Substitutions in a minibinder against a DUF2007 domain-containing protein

The target was a DUF2007 domain-containing protein from the Terrabacteria group, possibly a single domain of the full protein.

Target sequence: MPASDPAAGCVAALRATGAEVRETGAFSTEPLGGQGIGLCVAGQEVRVYLYPTPADREAVAARIDPTDPSSLGTSIVEWAGNPKFWQADRIIVLYLGSDPAVESGISSILGPPFARGQGRDPGPNRHSC

Starting minibinder, 83 residues: MLRFLRTEADDEFLRVYLETPKGRRTIIIERPDENAKVLEARIYELAKKLGIPDPEDYEEFKKRLKEILIRYWKAAKKAFEEQ

Here is the predicted structure of the unmutated complex.
Amino acid sequence: MPASDPAAGCVAALRATGAEVRETGAFSTEPLGGQGIGLCVAGQEVRVYLYPTPADREAVAARIDPTDPSSLGTSIVEWAGNPKFWQADRIIVLYLGSDPAVESGISSILGPPFARGQGRDPGPNRHSC
Amino acid sequence: MLRFLRTEADDEFLRVYLETPKGRRTIIIERPDENAKVLEARIYELAKKLGIPDPEDYEEFKKRLKEILIRYWKAAKKAFEEQ
């Protein structure tokens, strides 16, 4: 039993809150690296970054400026939305939309986001899946 | 000391690889066609984060970034050509 798969654990926990969750496949993870696991959570895009160890995740999270998450060490990412980042164990979770049910669902599992941007969200249809 | 090293572009994002006074940097712009108006408002701030040292370098940065965006995306052209 793969007790150390926190991405699957996150999916199961989100489903336990009553949210519809579908895995949408891989995505390009640069500059954050890791394995990209795309999700559709209650019709909204959510990205999971899975790392080999908690220390690897910790090193990546340290590159993200908590009050300006467009700044990622030597990379500057103009995210297509308002980035919120959560972390736990071996994963980082990114949500760019503004649906409060999605934000609350993730926070109920992972605690408050450790980084939040000031970017403008173009609207809920922009992040639908 | 600003140098555009290479650019990778598709429908989802633009990656611009740069040499800057702060060292090598990468700009990643997600969904630039849908994000064009927000990007116009943020070009100055982006240049500041890259450490661009004087007004001529900023104007060159702005011009070249806009040209790249316009080349691939219609919404960027409309947003940048307003008079």

The site centred on the target strand from Ser75 to Glu78, with nearby Arg47 and the surrounding loops. The binder's third strand paired with it through backbone hydrogen bonds, and its first helix lay alongside. All structures and outcomes were computed rather than measured, with each effect judged by comparing predicted interfaces. Each step started from the best design so far, called the template.

Step 1. R25L and N35K changed binder Arg25, on the third strand against target Thr74, and loop residue Asn35, which grazed target Glu78 to Ala80. Predicted affinity fell sharply. The binder could no longer be placed with confidence, so no contacts were available to show which substitution was responsible.

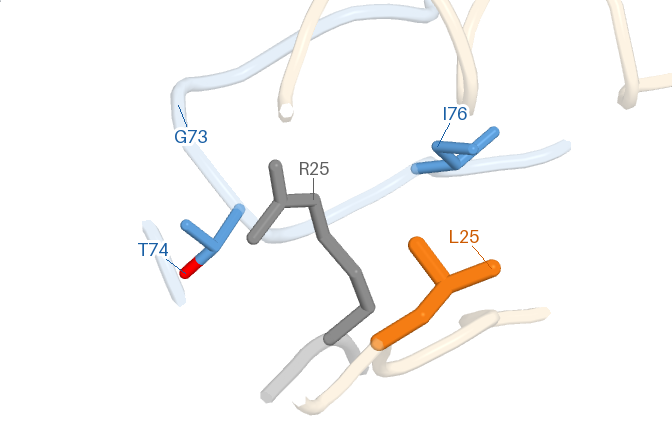
R25L near target Gly73, Thr74 and Ile76, with the old side chain gray, the new one orange and the target's residues blue. Each close-up shows one of several predicted models, with close polar atoms joined by dashes; the text follows the consensus of the predictions, so the two can differ.

Step 2. E30K reversed the charge of binder Glu30, a third-strand residue salt-bridged to target Arg47, while L50T replaced a first-helix leucine resting on target Ile76. The calculation strongly disfavored the pair. No reliable binding arrangement emerged. Repulsion between lysine and arginine was a plausible cause, as was reduced hydrophobic cover of the isoleucine.

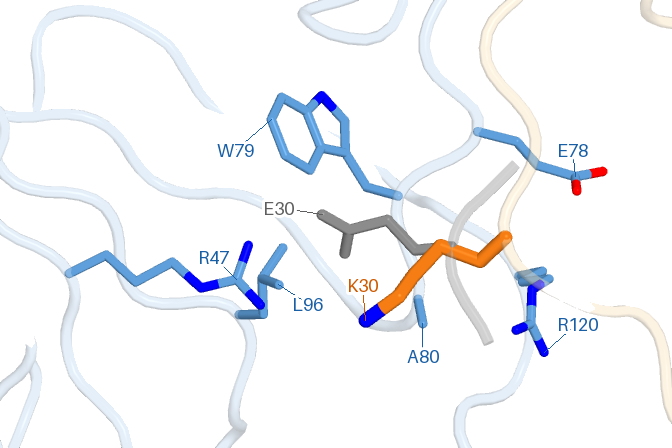
E30K among target Arg47, Glu78, Trp79 and Ala80.

Step 3. R24E and T26H altered the third strand, where binder Arg24 brushed target Thr74 and binder Thr26 made backbone hydrogen bonds to target Thr74 and Ile76. Predicted binding was reduced. Those bonds survived, although binder Arg31 and Leu39 lost their packing on target Ala80 and Glu78, respectively. The local contacts offered no clear explanation.

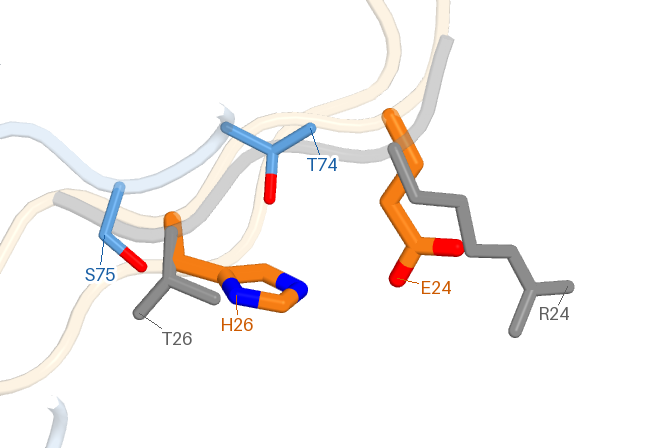
T26H and R24E beside target Thr74 and Ser75.

Step 4. I28Y enlarged a third-strand residue lying against target Pro31 and Val77, and R42N removed a first-helix salt bridge to target Glu78. Predicted binding was essentially unchanged, and the template was retained. Binder Tyr28 additionally reached target Glu30 and Ser75, while Asn42 made no lasting contact. Either the bridge mattered little or the added packing offset its loss.

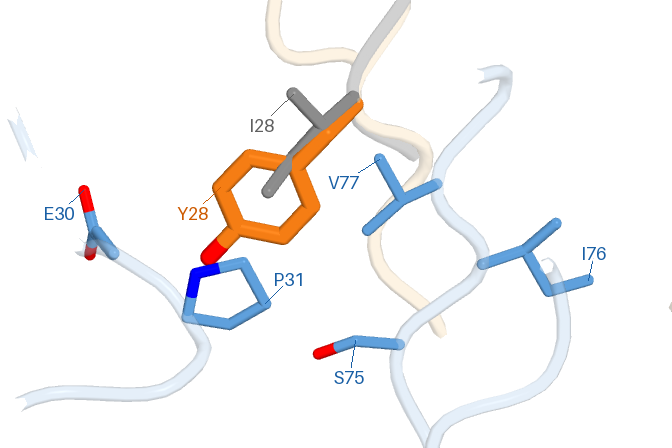
I28Y with target Glu30, Pro31, Ser75 and Val77.

Step 5. E30A and R42N removed the binder side chains that formed salt bridges with target Arg47 and Glu78. The modelled interface deteriorated. Binder Ala30 kept the strand pairing but lost the bridge and a hydrogen bond to the backbone of target Ala80. Since R42N had been tolerated in step 4, the missing carboxylate was the likelier cause, though it was not isolated.

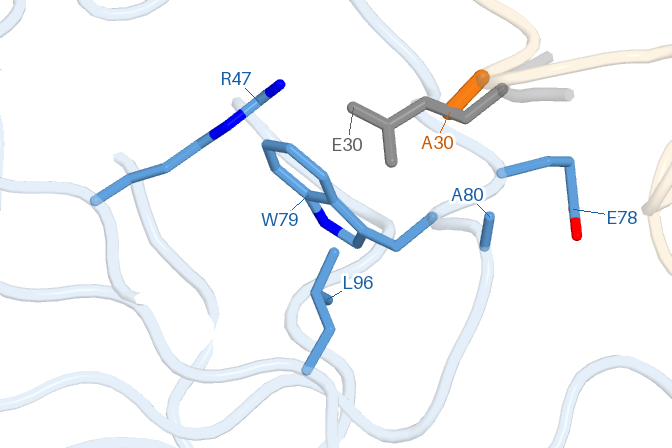
E30A near target Arg47, Trp79 and Ala80.

Step 6. I28L changed the binder residue touching target Pro31 and Val77, and R31K replaced a loop arginine that bridged to target Glu45 and lay against Ala80. The variant was expected to be a weaker binder. Its Leu28 no longer reached the proline, and its Lys31 made only a backbone hydrogen bond to target Arg126. Both substitutions were conservative, yet either could have contributed.

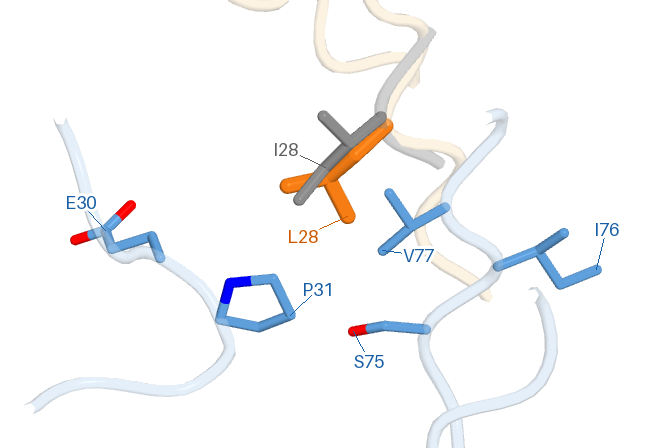
I28L beside target Pro31 and Val77.

Step 7. E30D alone shortened the binder acid that engaged target Arg47 and rested against Trp79 and Ala80. Predicted affinity rose, and the variant became the template. Binder Asp30 kept the same partners, while Glu12 gained a hydrogen bond to the backbone of target Ser28. A shorter, less flexible side chain may have held the carboxylate in place more easily.

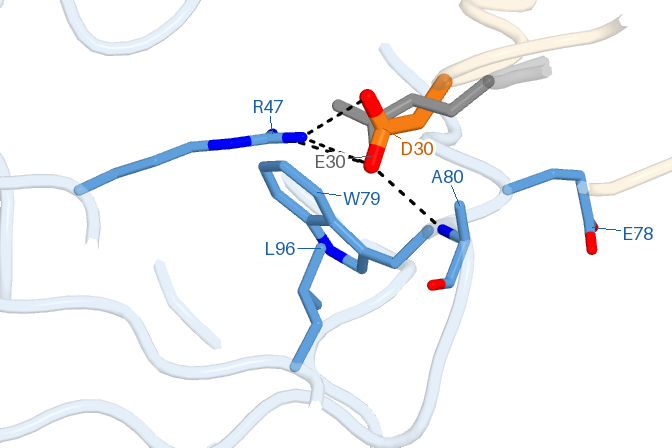
E30D among target Arg47, Glu78, Trp79 and Ala80.

Step 8. I27V trimmed a third-strand residue that grazed target Ile76, and R31G removed an arginine paired with target Glu45 but close to the positive target Arg47. The modelled interface improved, and both were carried forward. Binder Asp33 gained a salt bridge to target Arg120, which also bonded to the backbone of binder Asp30. Relief of repulsion or a more pliable loop could have explained the gain, but the substitutions were not separated.

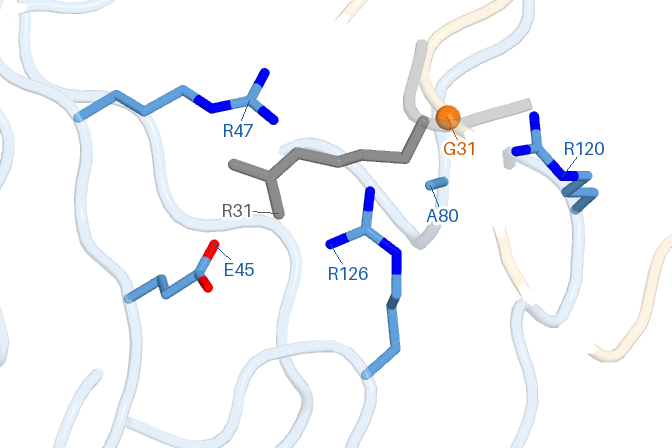
R31G with target Glu45, Arg47, Arg120 and Arg126.

Step 9. F13Y added a hydroxyl to a second-strand ring lying on target Ser28, and V38G removed a loop side chain touching target Arg120. The calculation favored the pair, which entered the template. Binder Tyr13 hydrogen-bonded to target Arg47, binder Gly38 had no persistent contact, and the binder's Asp30 backbone bonded to target Arg126. The benefit may have come from the new bonds or from added loop freedom.

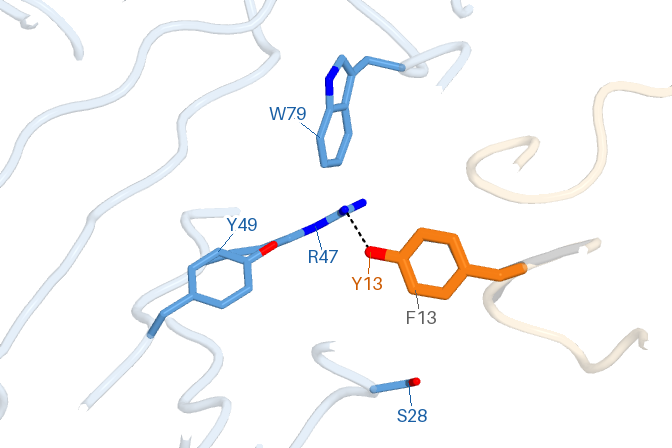
F13Y near target Ser28, Arg47, Tyr49 and Trp79.

Step 10. Y13E put an acid in place of the tyrosine contacting target Ser28 and Arg47. Predicted affinity held about level, so the template stayed. Binder Glu13 only skimmed the target, and binder Asp30 lost its backbone bond and a salt bridge to target Arg126. Neither those links nor the tyrosine's hydrogen bond appeared essential.

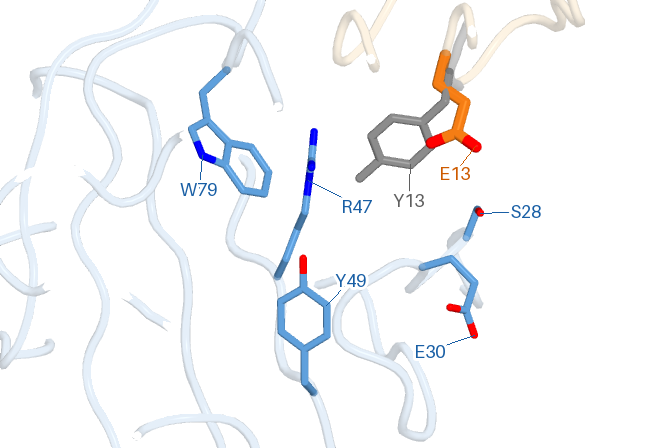
Y13E beside target Ser28, Glu30 and Arg47.

Step 11. I28V shortened the binder residue against target Pro31 and Val77, while D33E lengthened the loop acid paired with target Arg120. Predicted binding was greatly reduced. Binder Val28 lost the proline contact, and Glu33 found no stable partner on the target. The longer acid may have fitted the loop poorly, although this step alone could not assign the loss.

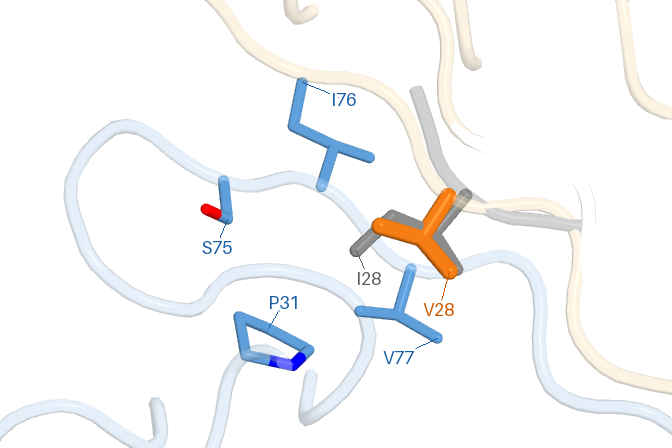
I28V with target Pro31, Ser75, Ile76 and Val77.

Step 12. D33E again changed the partner of target Arg120, now alongside L46F at a first-helix position in light contact with target Ile76 and Glu78. The modelled interface deteriorated markedly. Binder Phe46 settled against both residues, while Glu33 kept its salt bridge but approached the negative target Glu78. Charge repulsion or crowding by the ring could have outweighed the added packing.

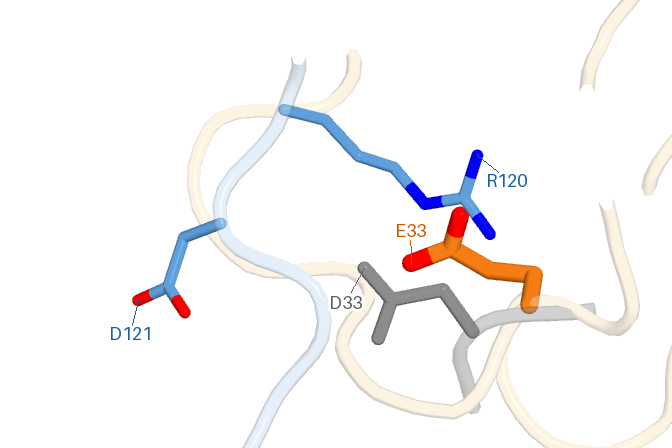
D33E near target Arg120 and Asp121.

Step 13. I28V, at the contact with target Pro31 and Val77, was combined with K48R, at a first-helix position with no regular target partner. Predicted binding was about the same, and neither was kept. Binder Val28 again lost the proline while preserving the strand pairing. That contact therefore seemed dispensable, pointing to D33E as the main liability in step 11.

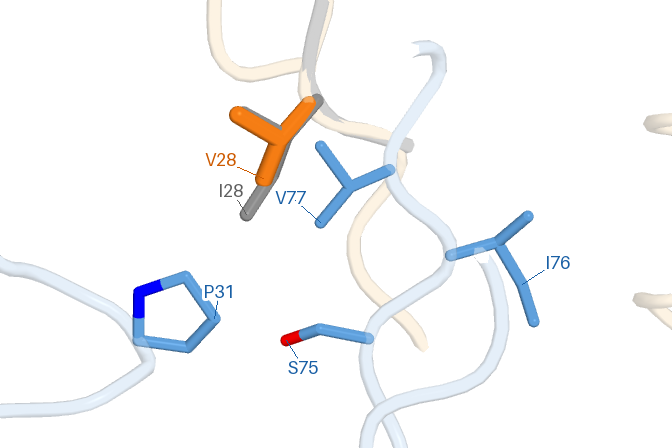
I28V beside target Pro31 and Val77.

Step 14. D33E changed the acid bridging to target Arg120, and E56K reversed a second-helix charge that had no consistent contact with the target. Predicted affinity fell. Binder Glu33 lost the bridge and sat near target Glu78, while binder Lys56 remained unengaged. Although never tested alone, D33E had now been disfavored with three different partners, suggesting that this loop suited the shorter acid.

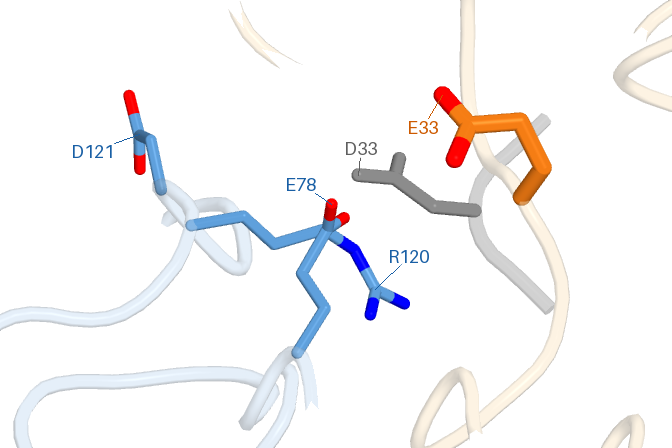
D33E with target Glu78, Arg120 and Asp121.

Step 15. D30T alone replaced the binder aspartate that bridged to target Arg47 and Arg126. The result was expected to be a much weaker binder. Its Thr30 retained the strand pairing and hydrogen-bonded to the backbone of target Glu78 and Ala80, but both salt bridges disappeared. A neutral hydroxyl apparently could not stand in for a negative charge among these arginines.

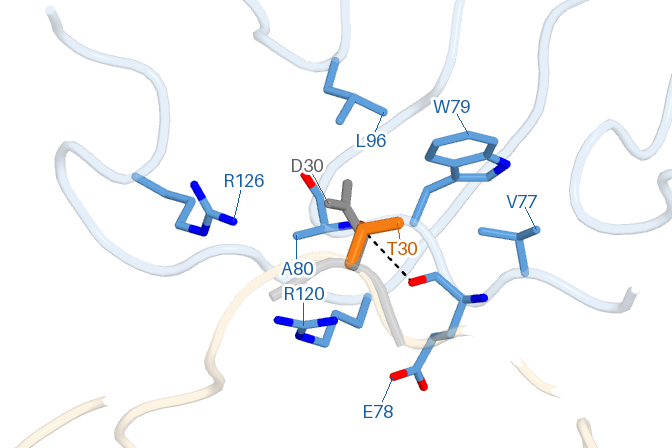
D30T among target Glu78, Trp79, Ala80 and Arg126.

Step 16. E12Y replaced a loop acid bonded to the backbone of target Ser28, and Y13Q replaced the ring touching target Ser28 and Arg47. The calculation showed no clear preference, and the template stood. Binder Tyr12 contacted target Ala26 to Ser28, while binder Gln13 bonded to the backbone of target Ser28 and Glu30. This edge of the interface seemed to accept several arrangements.

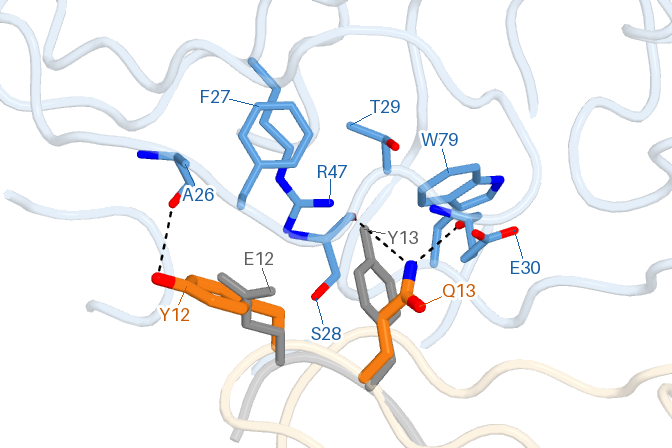
Y13Q and E12Y near target Ala26, Phe27, Ser28 and Glu30.

Step 17. R25T shortened the binder residue resting on target Thr74, and D30W put a large ring in place of the acid held by target Arg47 and Arg126. Predicted affinity dropped steeply. Binder Thr25 made only glancing contact. Binder Trp30 reached target Leu94, Leu96 and His127, but lost both salt bridges and the backbone pairing with target Glu78. Broader packing probably could not repay those losses.

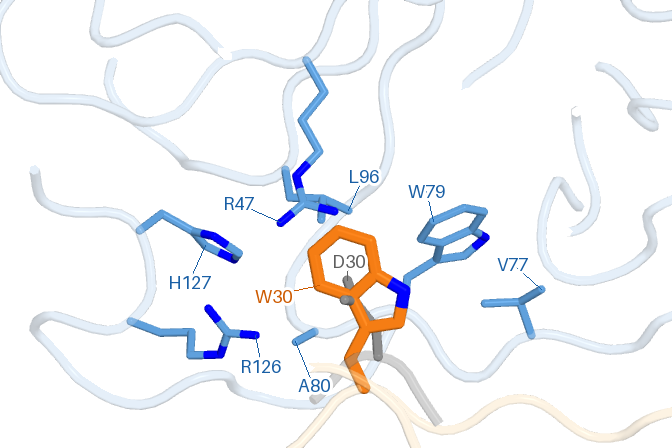
D30W with target Arg47, Trp79, Leu96 and His127.

Step 18. T26Y changed a residue whose backbone paired with target Thr74 and Ile76, and R42A removed the arginine contacting target Glu78 and Arg120. This combination was heavily disfavored by the calculation. Binder Tyr26 lay against target Pro31 and Ser75 without the backbone bonds, and binder Ala42 scarcely reached the target. Disrupted strand pairing was a likely cause, possibly compounded by the lost salt bridge.

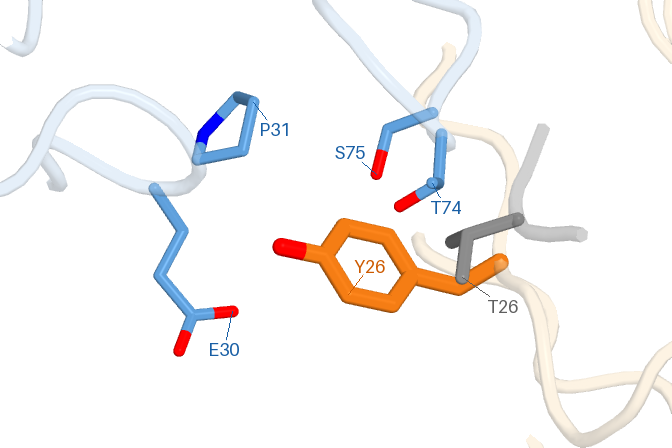
T26Y beside target Pro31, Thr74 and Ser75.

Step 19. D30Y replaced the acid paired with target Arg47 and Arg126, while K49V replaced a first-helix lysine that bridged to target Asp68 and hydrogen-bonded to Ser70. Predicted binding was severely reduced. Binder Tyr30 offered target Arg47 a hydrogen bond but no countercharge, and binder Val49 touched only target Ile76. Lost charge pairing at either position could have been responsible.

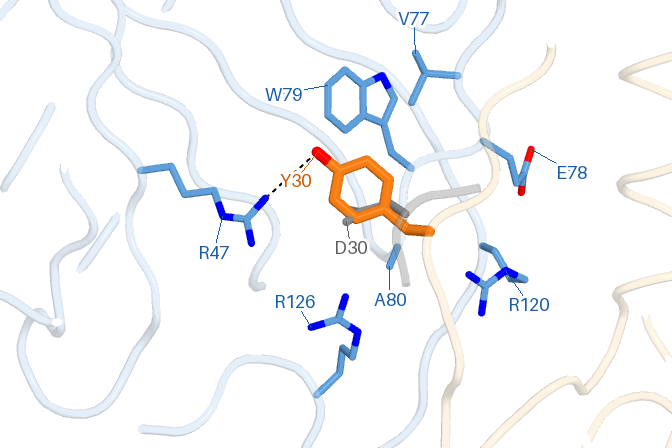
D30Y among target Arg47, Val77, Trp79 and Arg126.

The best design was the template from step 9, carrying F13Y, I27V, E30D, R31G and V38G. Its interface was modelled with confidence, and its predicted binding was far better than that of the starting design.

Final sequence: MLRFLRTEADDEYLRVYLETPKGRRTVIIDGPDENAKGLEARIYELAKKLGIPDPEDYEEFKKRLKEILIRYWKAAKKAFEEQ

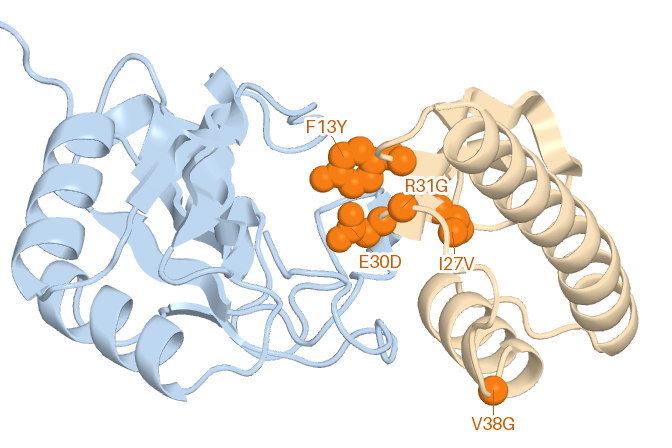
The final complex, with the target pale blue, the binder pale orange and side chains that differ from the start as orange spheres.

Overall, the predictions favored a binder strand whose positions 26, 28 and 30 paired with the backbone of target Thr74, Ile76 and Glu78. The clearest preference was for aspartate at binder position 30, facing target Arg47. Glutamate served less well, and every variant with a neutral or positive residue there was disfavored. In the following binder loop, the favored designs had Gly31 and Asp33 engaging target Arg120, although that evidence came from paired substitutions.

The best model also placed hydrophobic binder Ile28 and Leu50 on target Val77 and Ile76, and positive binder Arg42 and Lys49 against target Glu78 and Asp68. Their individual contributions were not isolated. Binder positions 12 and 13 were permissive, and position 28 accepted valine or tyrosine in some combinations. The predictions argued against removing the charge at position 30 and, less certainly, against lengthening the acid at 33 or placing a bulky ring at 26.